Biochemist: The target is a KilA-N domain-containing protein from Pasteurellaceae, possibly just one domain of it. The site mixes hydrophobic side chains with arginines and polar amides. How does a binder cover the greasy parts without leaving polar groups buried and unpaired?

The target sequence is: MSKLLVIENTKIKQDSQGRYCLNDLHRASGGNPTQAPAQFFRNKSVNDFVQTLTDMQICTSPVNTIRGGIDQGTYVCRELVFKYAAWINPEFEVKVYQVFNAYTQGEIQAVNKIPKSFSEALL

The starting 64-residue minibinder is: MNKSLRNYKLNWYDRMIVRKMAEKHKEDPEKYSIEAIRKILREDFYYSEEIIEVLLDELKELLQ

Computed backbone of the complex, before any changes:
């Protein structure tokens, strides 16, 4: 059961641990250079948030290895996806929530044996 | 941490990126030449030219 996460017509890559490519999310948000991942991680509140996720054992590795080949990028846990989306602007934040809510409902349906046909049909 | 010694302090994220770029250079120096890495840092990671030079200095030290 492959799952495709798409935001604003941009595929959001995942690594083997299910973390999400923040560089793809940046492109989906419009690719504004002042909003790239490097700028995001300069923010003190973001770094405090990363530390909190680690301390609470919610996200043990917010810093992901850049995968080899064409999948290079920064991969982050779901909570950091939301933190990033909120940092960008409210419209993008809402879109990210809507996509992830649908994505999560697909997982719930898969657990209940109902296939998630929409994303599969598109690919 | 030692901000009084530099105009720009590399944080944990910057160091992670530099370490990964050094690994790629060691694996394939032609594909990931210093100039190719400069382009990646500018175009894919959106670093300013000033910061890129700091990152490349750190990279060159890791490659020694």
């Amino acid at each position: 059961m492959s799952k495709l996460l798409v935001i604003e017509n941009t595929k959001i890559k995942q690594d083997s641990q299910g973390r999400y490519c923040l560089n793809d999310l940046h492109r989906a948000s419009g690719g504004n250079p002042t909003q790239a991942p490097a700028q995001f991680f300069r923010n003190k509140s973001v770094n405090d948030f990363v530390q909190t996720l680690t301390d609470m054992q919610i996200c043990t590795s917010p810093v992901n290895t850049i995968r080899g080949g064409i999948d290079q990028g920064t991969y982050v846990c779901r909570e950091l996806v939301f933190k990033y989306a909120a940092w960008i602007n409210p419209e993008f934040e809402v879109k990210v929530y809507q996509v992830f809510n649908a994505y999560t409902q697909g997982e719930i349906q898969a657990v209940n044996k109902i296939p998630k046909s929409f994303s599969e049909a598109l690919l | 941490m030692n901000k009084s010694l530099r105009n720009y302090k590399l944080n944990w994220y910057d160091r992670m990126i530099v370490r990964k770029m050094a690994e790629k250079h060691k694996e394939d120096p032609e594909k990931y030449s210093i100039e190719a890495i400069r382009k990646i840092l500018r175009e894919d990671f959106y670093y300013s030219e000033e910061i890129i030079e700091v990152l490349l200095d750190e990279l060159k030290e890791l490659l020694q």

Structural biologist: Every structure and binding effect here is computed, not measured. Initially, binder Trp12, Tyr13 and Met16 cover a patch around target Phe41 and Val63. Binder Tyr8, Lys9, Asn11 and Asp14 surround target Arg42, while binder Tyr46 and Tyr47 lie against target His26, Ala36 and Ala38. Each trial is compared with the incumbent, the best design so far.

Biochemist: Trial 1 is Y8F+K24R. Binder Tyr8, in a loop, packs against target Arg42 and hydrogen-bonds to it; binder Lys24, in helix 2, grazes target Arg67, Gly68 and Gln72. What happens?

Structural biologist: Predicted binding is weaker, and no reliable bound arrangement emerges. Phenylalanine lacks the hydroxyl that could pair with Arg42, but either replacement may be responsible.

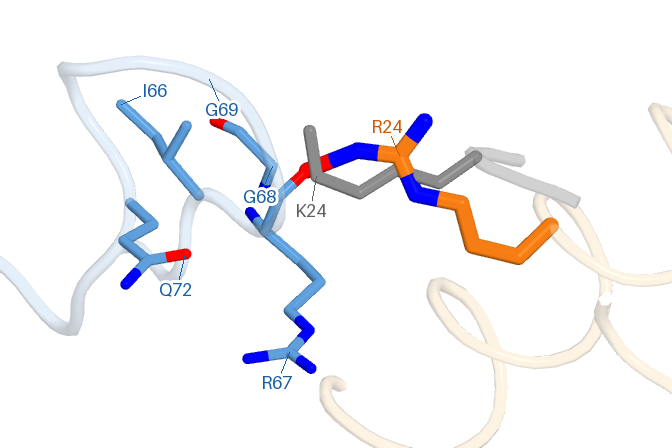
K24R near target Arg67, Gly68 and Gln72, with the old side chain gray, the new one orange and target residues blue. Throughout, dashed lines are the polar contacts of just the one model drawn; a bond that most other predictions lack is treated as absent in the text.

Biochemist: Trial 2 is W12V+Y13I+M16G, all in helix 2. Binder Trp12 touches target Phe41 and Val63 and hydrogen-bonds to Asn47. Binder Tyr13 touches target Pro37, Ala38, Phe41 and Thr74, hydrogen-bonding to that threonine. Binder Met16 rests on target Val63.

Structural biologist: The combination is predicted to destabilize the complex, leaving its geometry uncertain. Smaller side chains probably cover the patch poorly, and glycine also tends to loosen helices.

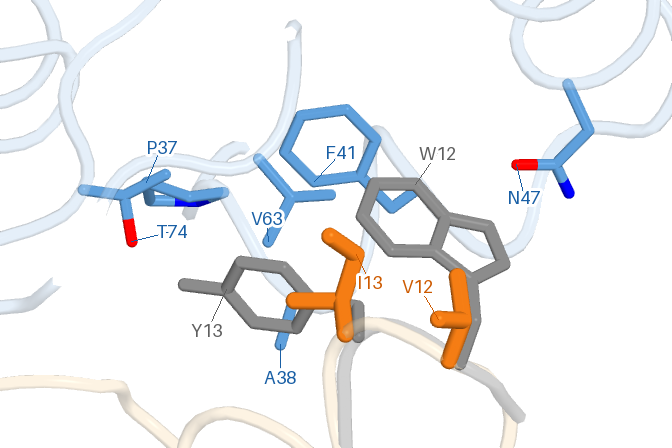
Y13I and W12V, overlaid on the earlier design's pose, with target Pro37, Phe41, Asn47 and Val63.

Biochemist: Trial 3 makes Y13F+F45M+Y46P. Besides Tyr13, this changes binder Phe45 in helix 3, which skims target Asn23, Ala36, Ala38 and Thr74, and binder Tyr46, which lies on target His26 and Ala36.

Structural biologist: It is inferior by the score, and its placement cannot be trusted. Losing the Tyr13 hydroxyl could matter, as could exchanging a broad ring for a backbone-restricting proline.

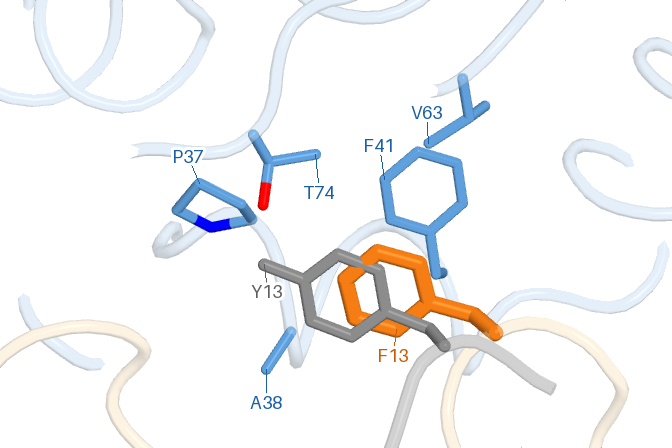
Y13F beside target Pro37, Ala38, Phe41 and Thr74.

Biochemist: Trial 4 is Y8R+M16R, changing the binder tyrosine on target Arg42 and the binder methionine on target Val63.

Structural biologist: Weaker binding is predicted, without a dependable pose. One positive charge would plausibly face another, while the second would meet a hydrophobic surface. The start remains the incumbent.

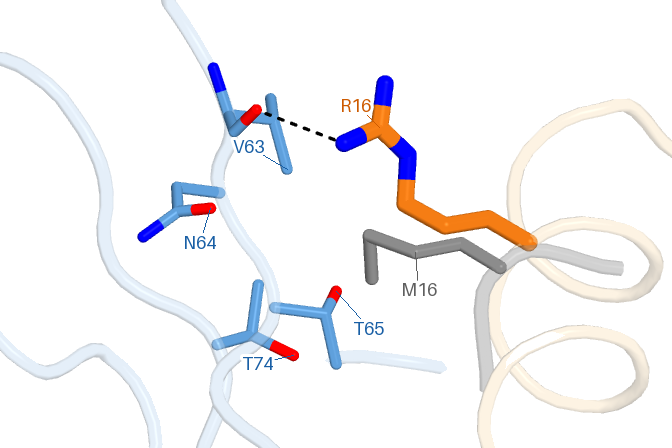
M16R near target Val63, Asn64 and Thr65.

Biochemist: What about trial 5, N7K+K20R+K24N? Binder Asn7 in helix 1 has no persistent target contact. In helix 2, Lys20 brushes target Thr65, and Lys24 brushes the target's Arg67 loop.

Structural biologist: This is predicted to stabilize the complex greatly, and all three replacements carry forward. Binder Arg20 hydrogen-bonds to target Asn64 and the Thr65 backbone, and packs on Thr65 and Arg67. Binder Asn24 hydrogen-bonds to both backbone and side chain of Arg67. Lys7 makes no steady contact. Turning glancing contacts into directional bonds probably helps, though no replacement is tested alone.

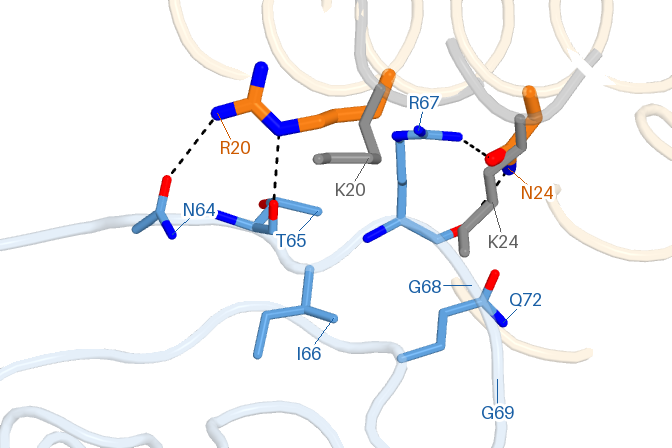
K20R and K24N alongside target Asn64, Thr65, Arg67 and Gly68.

Biochemist: Trial 6 is I40S+F45D, in helix 3. Binder Ile40 hardly reaches target Gln72, while binder Phe45 now packs against target Thr65, Gln72 and Gly73.

Structural biologist: The pair is superior by the score and becomes the incumbent. Binder Ser40 touches target Arg67. Binder Asp45 forms a salt bridge with that arginine, touches target Ala38 and hydrogen-bonds to its backbone. Pairing the arginine's charge may outweigh the lost aromatic packing, although the serine could contribute too.

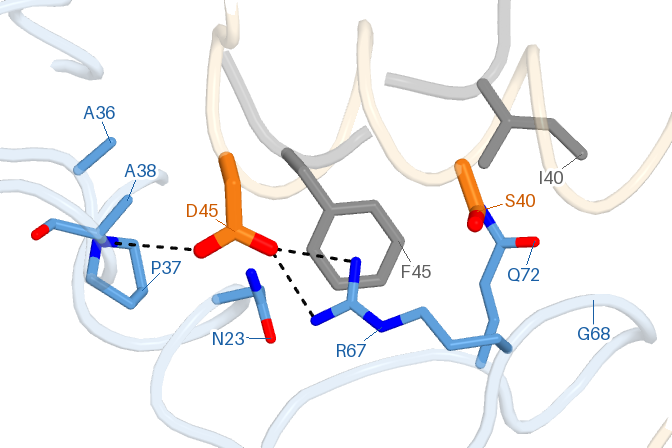
F45D and I40S with target Ala38, Arg67 and Gln72.

Biochemist: Trial 7 is I52T alone. Binder Ile52, in helix 4, has no lasting contact with the target.

Structural biologist: Predicted binding weakens. Thr52 also stays off the target, and binder Arg20 loses its packing on target Asn64. Any effect is presumably indirect; the contacts offer no clear cause.

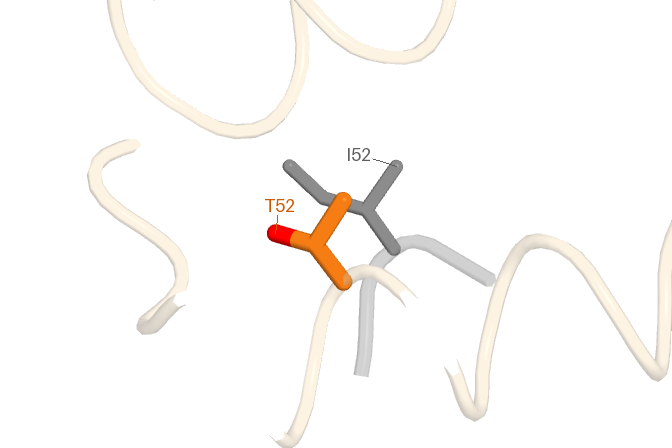
I52T, with no target residue close enough to draw.

Biochemist: Trial 8 is L59I, also in helix 4 and also without steady target contact.

Structural biologist: This one is predicted to stabilize the complex, so it is kept. Ile59 stays off the interface, but binder Ser40 gains a hydrogen bond to target Arg67, and binder Ile17 and Arg20 regain packing on target Thr65 and Arg67, respectively. Other contacts disappear, including the Arg20 packing lost in trial 7. The differently branched side chain may shift how the helices sit together.

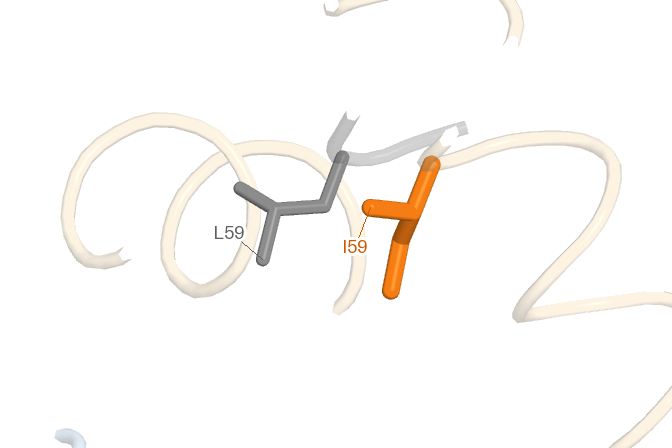
L59I, with no target residue within drawing range.

Biochemist: In trial 9, R6Y changes a binder residue in helix 1 that has no regular target partner.

Structural biologist: Predicted binding is essentially unchanged. The tyrosine finds no partner either, and the incumbent keeps Arg6.

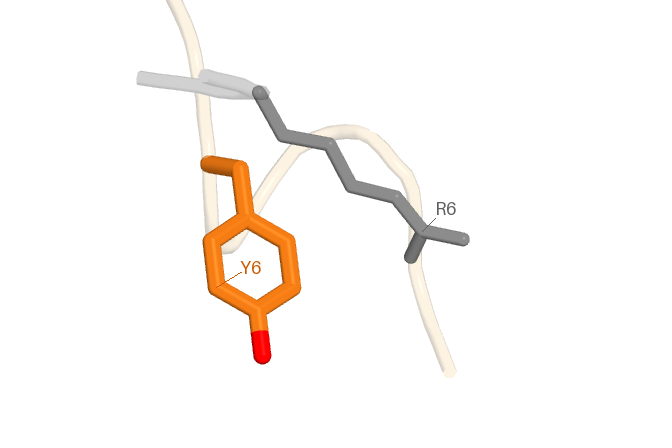
R6Y, with no target residue near enough to show.

Biochemist: Trial 10 is Y8F+Y13R+Y46V. These binder tyrosines touch, in order, target Arg42, the patch around Phe41, and His26, Pro33 and Ala36.

Structural biologist: It is far inferior by the score, with no convincing docked structure. Three aromatic contact points change together, so blame cannot be divided, but charged arginine seems ill suited to the largely nonpolar seat of Tyr13.

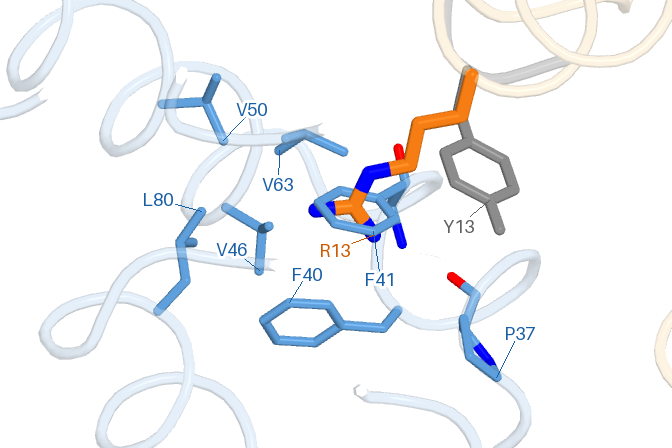
Y13R, overlaid on the earlier design's pose, with target Pro37, Phe41, Val46 and Val63.

Biochemist: Trial 11 is A22V. Binder Ala22 belongs to helix 2 but makes no sustained target contact.

Structural biologist: The two designs are about level by the score. Valine does not engage the target either, so its extra bulk appears tolerated. Ala22 stays.

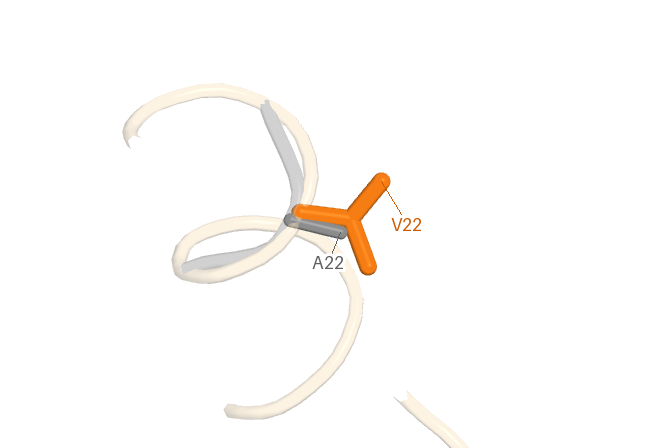
A22V, with no target residue close enough to appear.

Biochemist: Trial 12 is R20S+S40I. Binder Arg20 bonds to the target's Thr65 backbone and packs on Thr65 and Arg67; binder Ser40 hydrogen-bonds to target Arg67 and Gln72.

Structural biologist: Together they are predicted to destabilize the complex. Ser20 retains only packing on Arg67, and Ile40 merely grazes its neighbors. Binder Asp44 also loses its hydrogen bond to Gln72. Serine is probably too short at one position, while isoleucine has no hydroxyl to offer at the other.

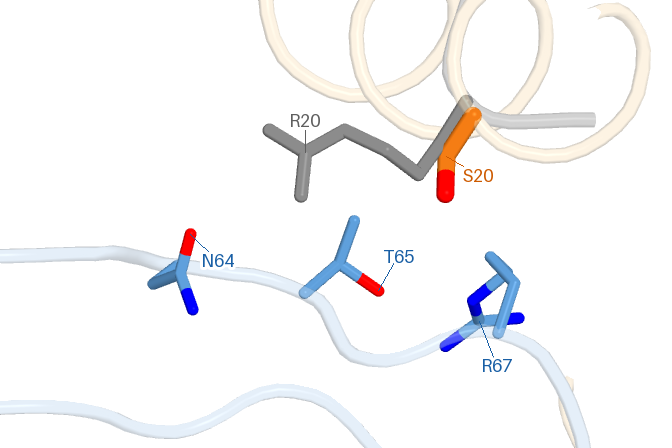
R20S facing target Asn64, Thr65 and Arg67.

Biochemist: Trial 13 combines I17N+S40D. Binder Ile17, in helix 2, packs on target Thr65 and Arg67, and Ser40 has the bonds just described.

Structural biologist: Predicted binding is weaker. Binder Asn17 hydrogen-bonds to Thr65 and Arg67, but Asp40 scarcely touches Arg67 or Gln72, and binder Met16 loses packing on target Val63 and Asn64. The new bonds may not repay those losses, and a nearby opposite charge does not guarantee a salt bridge.

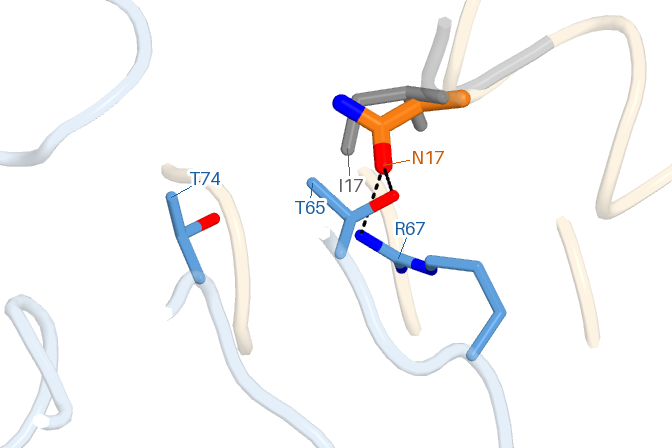
I17N with target Thr65, Arg67 and Thr74.

Biochemist: Trial 14 revisits I52T, still away from the target, now with Ile59 in the binder.

Structural biologist: Predicted binding is about the same, and Thr52 again has no steady contact. The earlier penalty may depend on the surrounding sequence or reflect variation in the predictions. Ile52 remains.

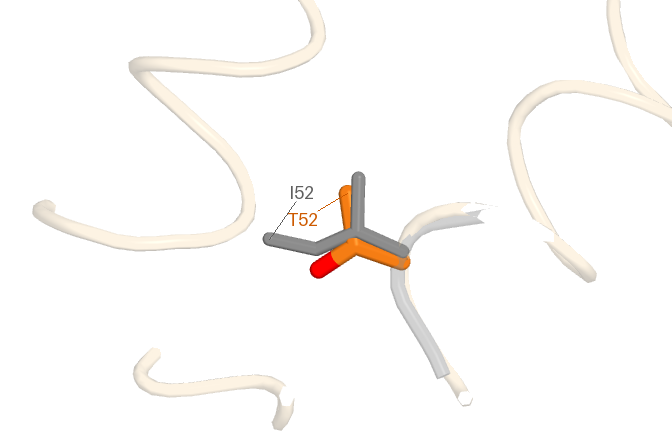
I52T, with no target residue near enough to draw.

Biochemist: Trial 15 is Y13H alone. Binder Tyr13 covers target Pro37, Ala38, Phe41 and Thr74 and hydrogen-bonds to Thr74.

Structural biologist: Histidine is inferior by the score. It keeps that hydrogen bond and the packing on Ala38 and Phe41, but stops packing on Pro37 and Thr74. Binder Ile17 also slips off target Thr65. This suggests that tyrosine's larger ring matters beyond its hydrogen bond.

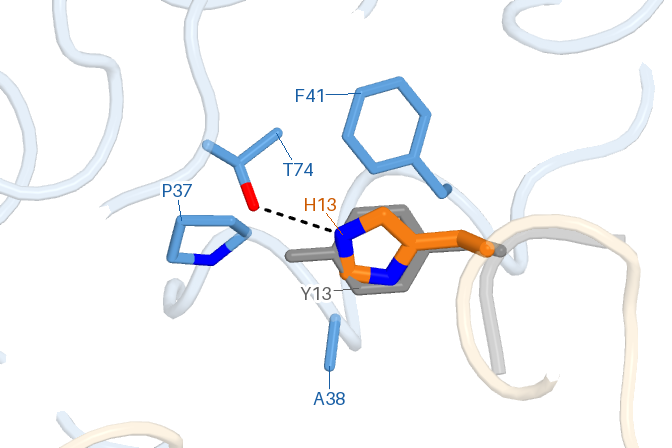
Y13H against target Pro37, Ala38, Phe41 and Thr74.

Biochemist: Trial 16 is W12H+I17S+D45E. Binder Trp12 engages target Phe41, Val63 and Asn47, Ile17 lies on target Thr65 and Arg67, and Asp45 pairs with Arg67.

Structural biologist: Much weaker binding is predicted. Binder Glu45 preserves the salt bridge and adds a hydrogen bond to target Asn23, and Ser17 bonds to Arg67. However, His12 has no steady contact, Met16 loses packing on Val63 and Asn64, and Arg20 loses its backbone bond. Lost hydrophobic coverage is a likely cause, though the replacements cannot be separated.

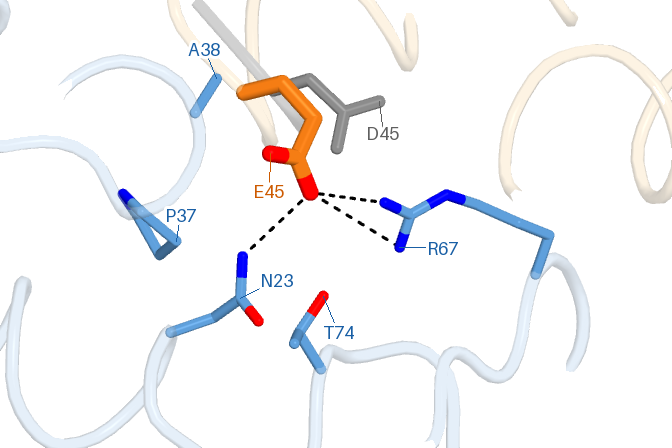
D45E near target Asn23, Ala38 and Arg67.

Biochemist: Trial 17 is D45Y alone, at the binder aspartate that forms a salt bridge with target Arg67.

Structural biologist: It is predicted to destabilize the complex severely. Tyr45 packs on target Gln72 and Gly73, much as phenylalanine did, but the salt bridge is gone, and binder Ile17 and Met21 no longer pack on Arg67. The carboxylate may hold that arginine where other side chains can reach it.

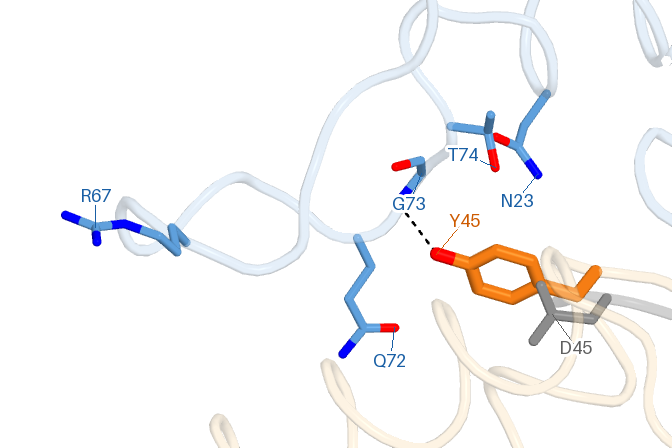
D45Y beside target Arg67, Gln72 and Gly73.

Biochemist: Which design is best overall?

Structural biologist: The trial 8 design, carrying N7K+K20R+K24N+I40S+F45D+L59I. It is far superior to the start by the score, with a confidently predicted interface.

Its sequence is: MNKSLRKYKLNWYDRMIVRRMAENHKEDPEKYSIEAIRKSLREDDYYSEEIIEVLLDEIKELLQ

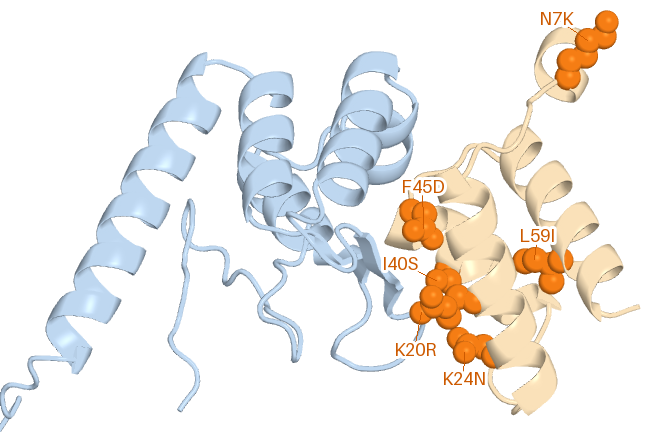
The whole final complex, with the target pale blue, the binder pale orange and side chains that differ from the start as orange spheres.

Biochemist: So what does this target want from a binder?

Structural biologist: The predictions favor large aromatics, binder Trp12 and Tyr13, on the patch around target Phe41, with hydrophobic Met16 and Ile17 extending along target Val63 and Thr65. Binder Tyr8 and Asp14 attend target Arg42, and Tyr46 and Tyr47 cover the region around target Ala36 and Ala38, though none of these four is tested alone.

Around target Arg67, they favor well-placed polar groups on the binder: a long hydrogen-bond donor at 20, an amide at 24, a small hydroxyl at 40 and a carboxylate at 45. Isoleucine at 59 appears to help indirectly. They argue against shrinking or charging the hydrophobic contact residues, trading packing for extra hydrogen bonds, or putting an aromatic ring in place of the salt bridge. Single replacements give the clearest support for Tyr13 and Asp45.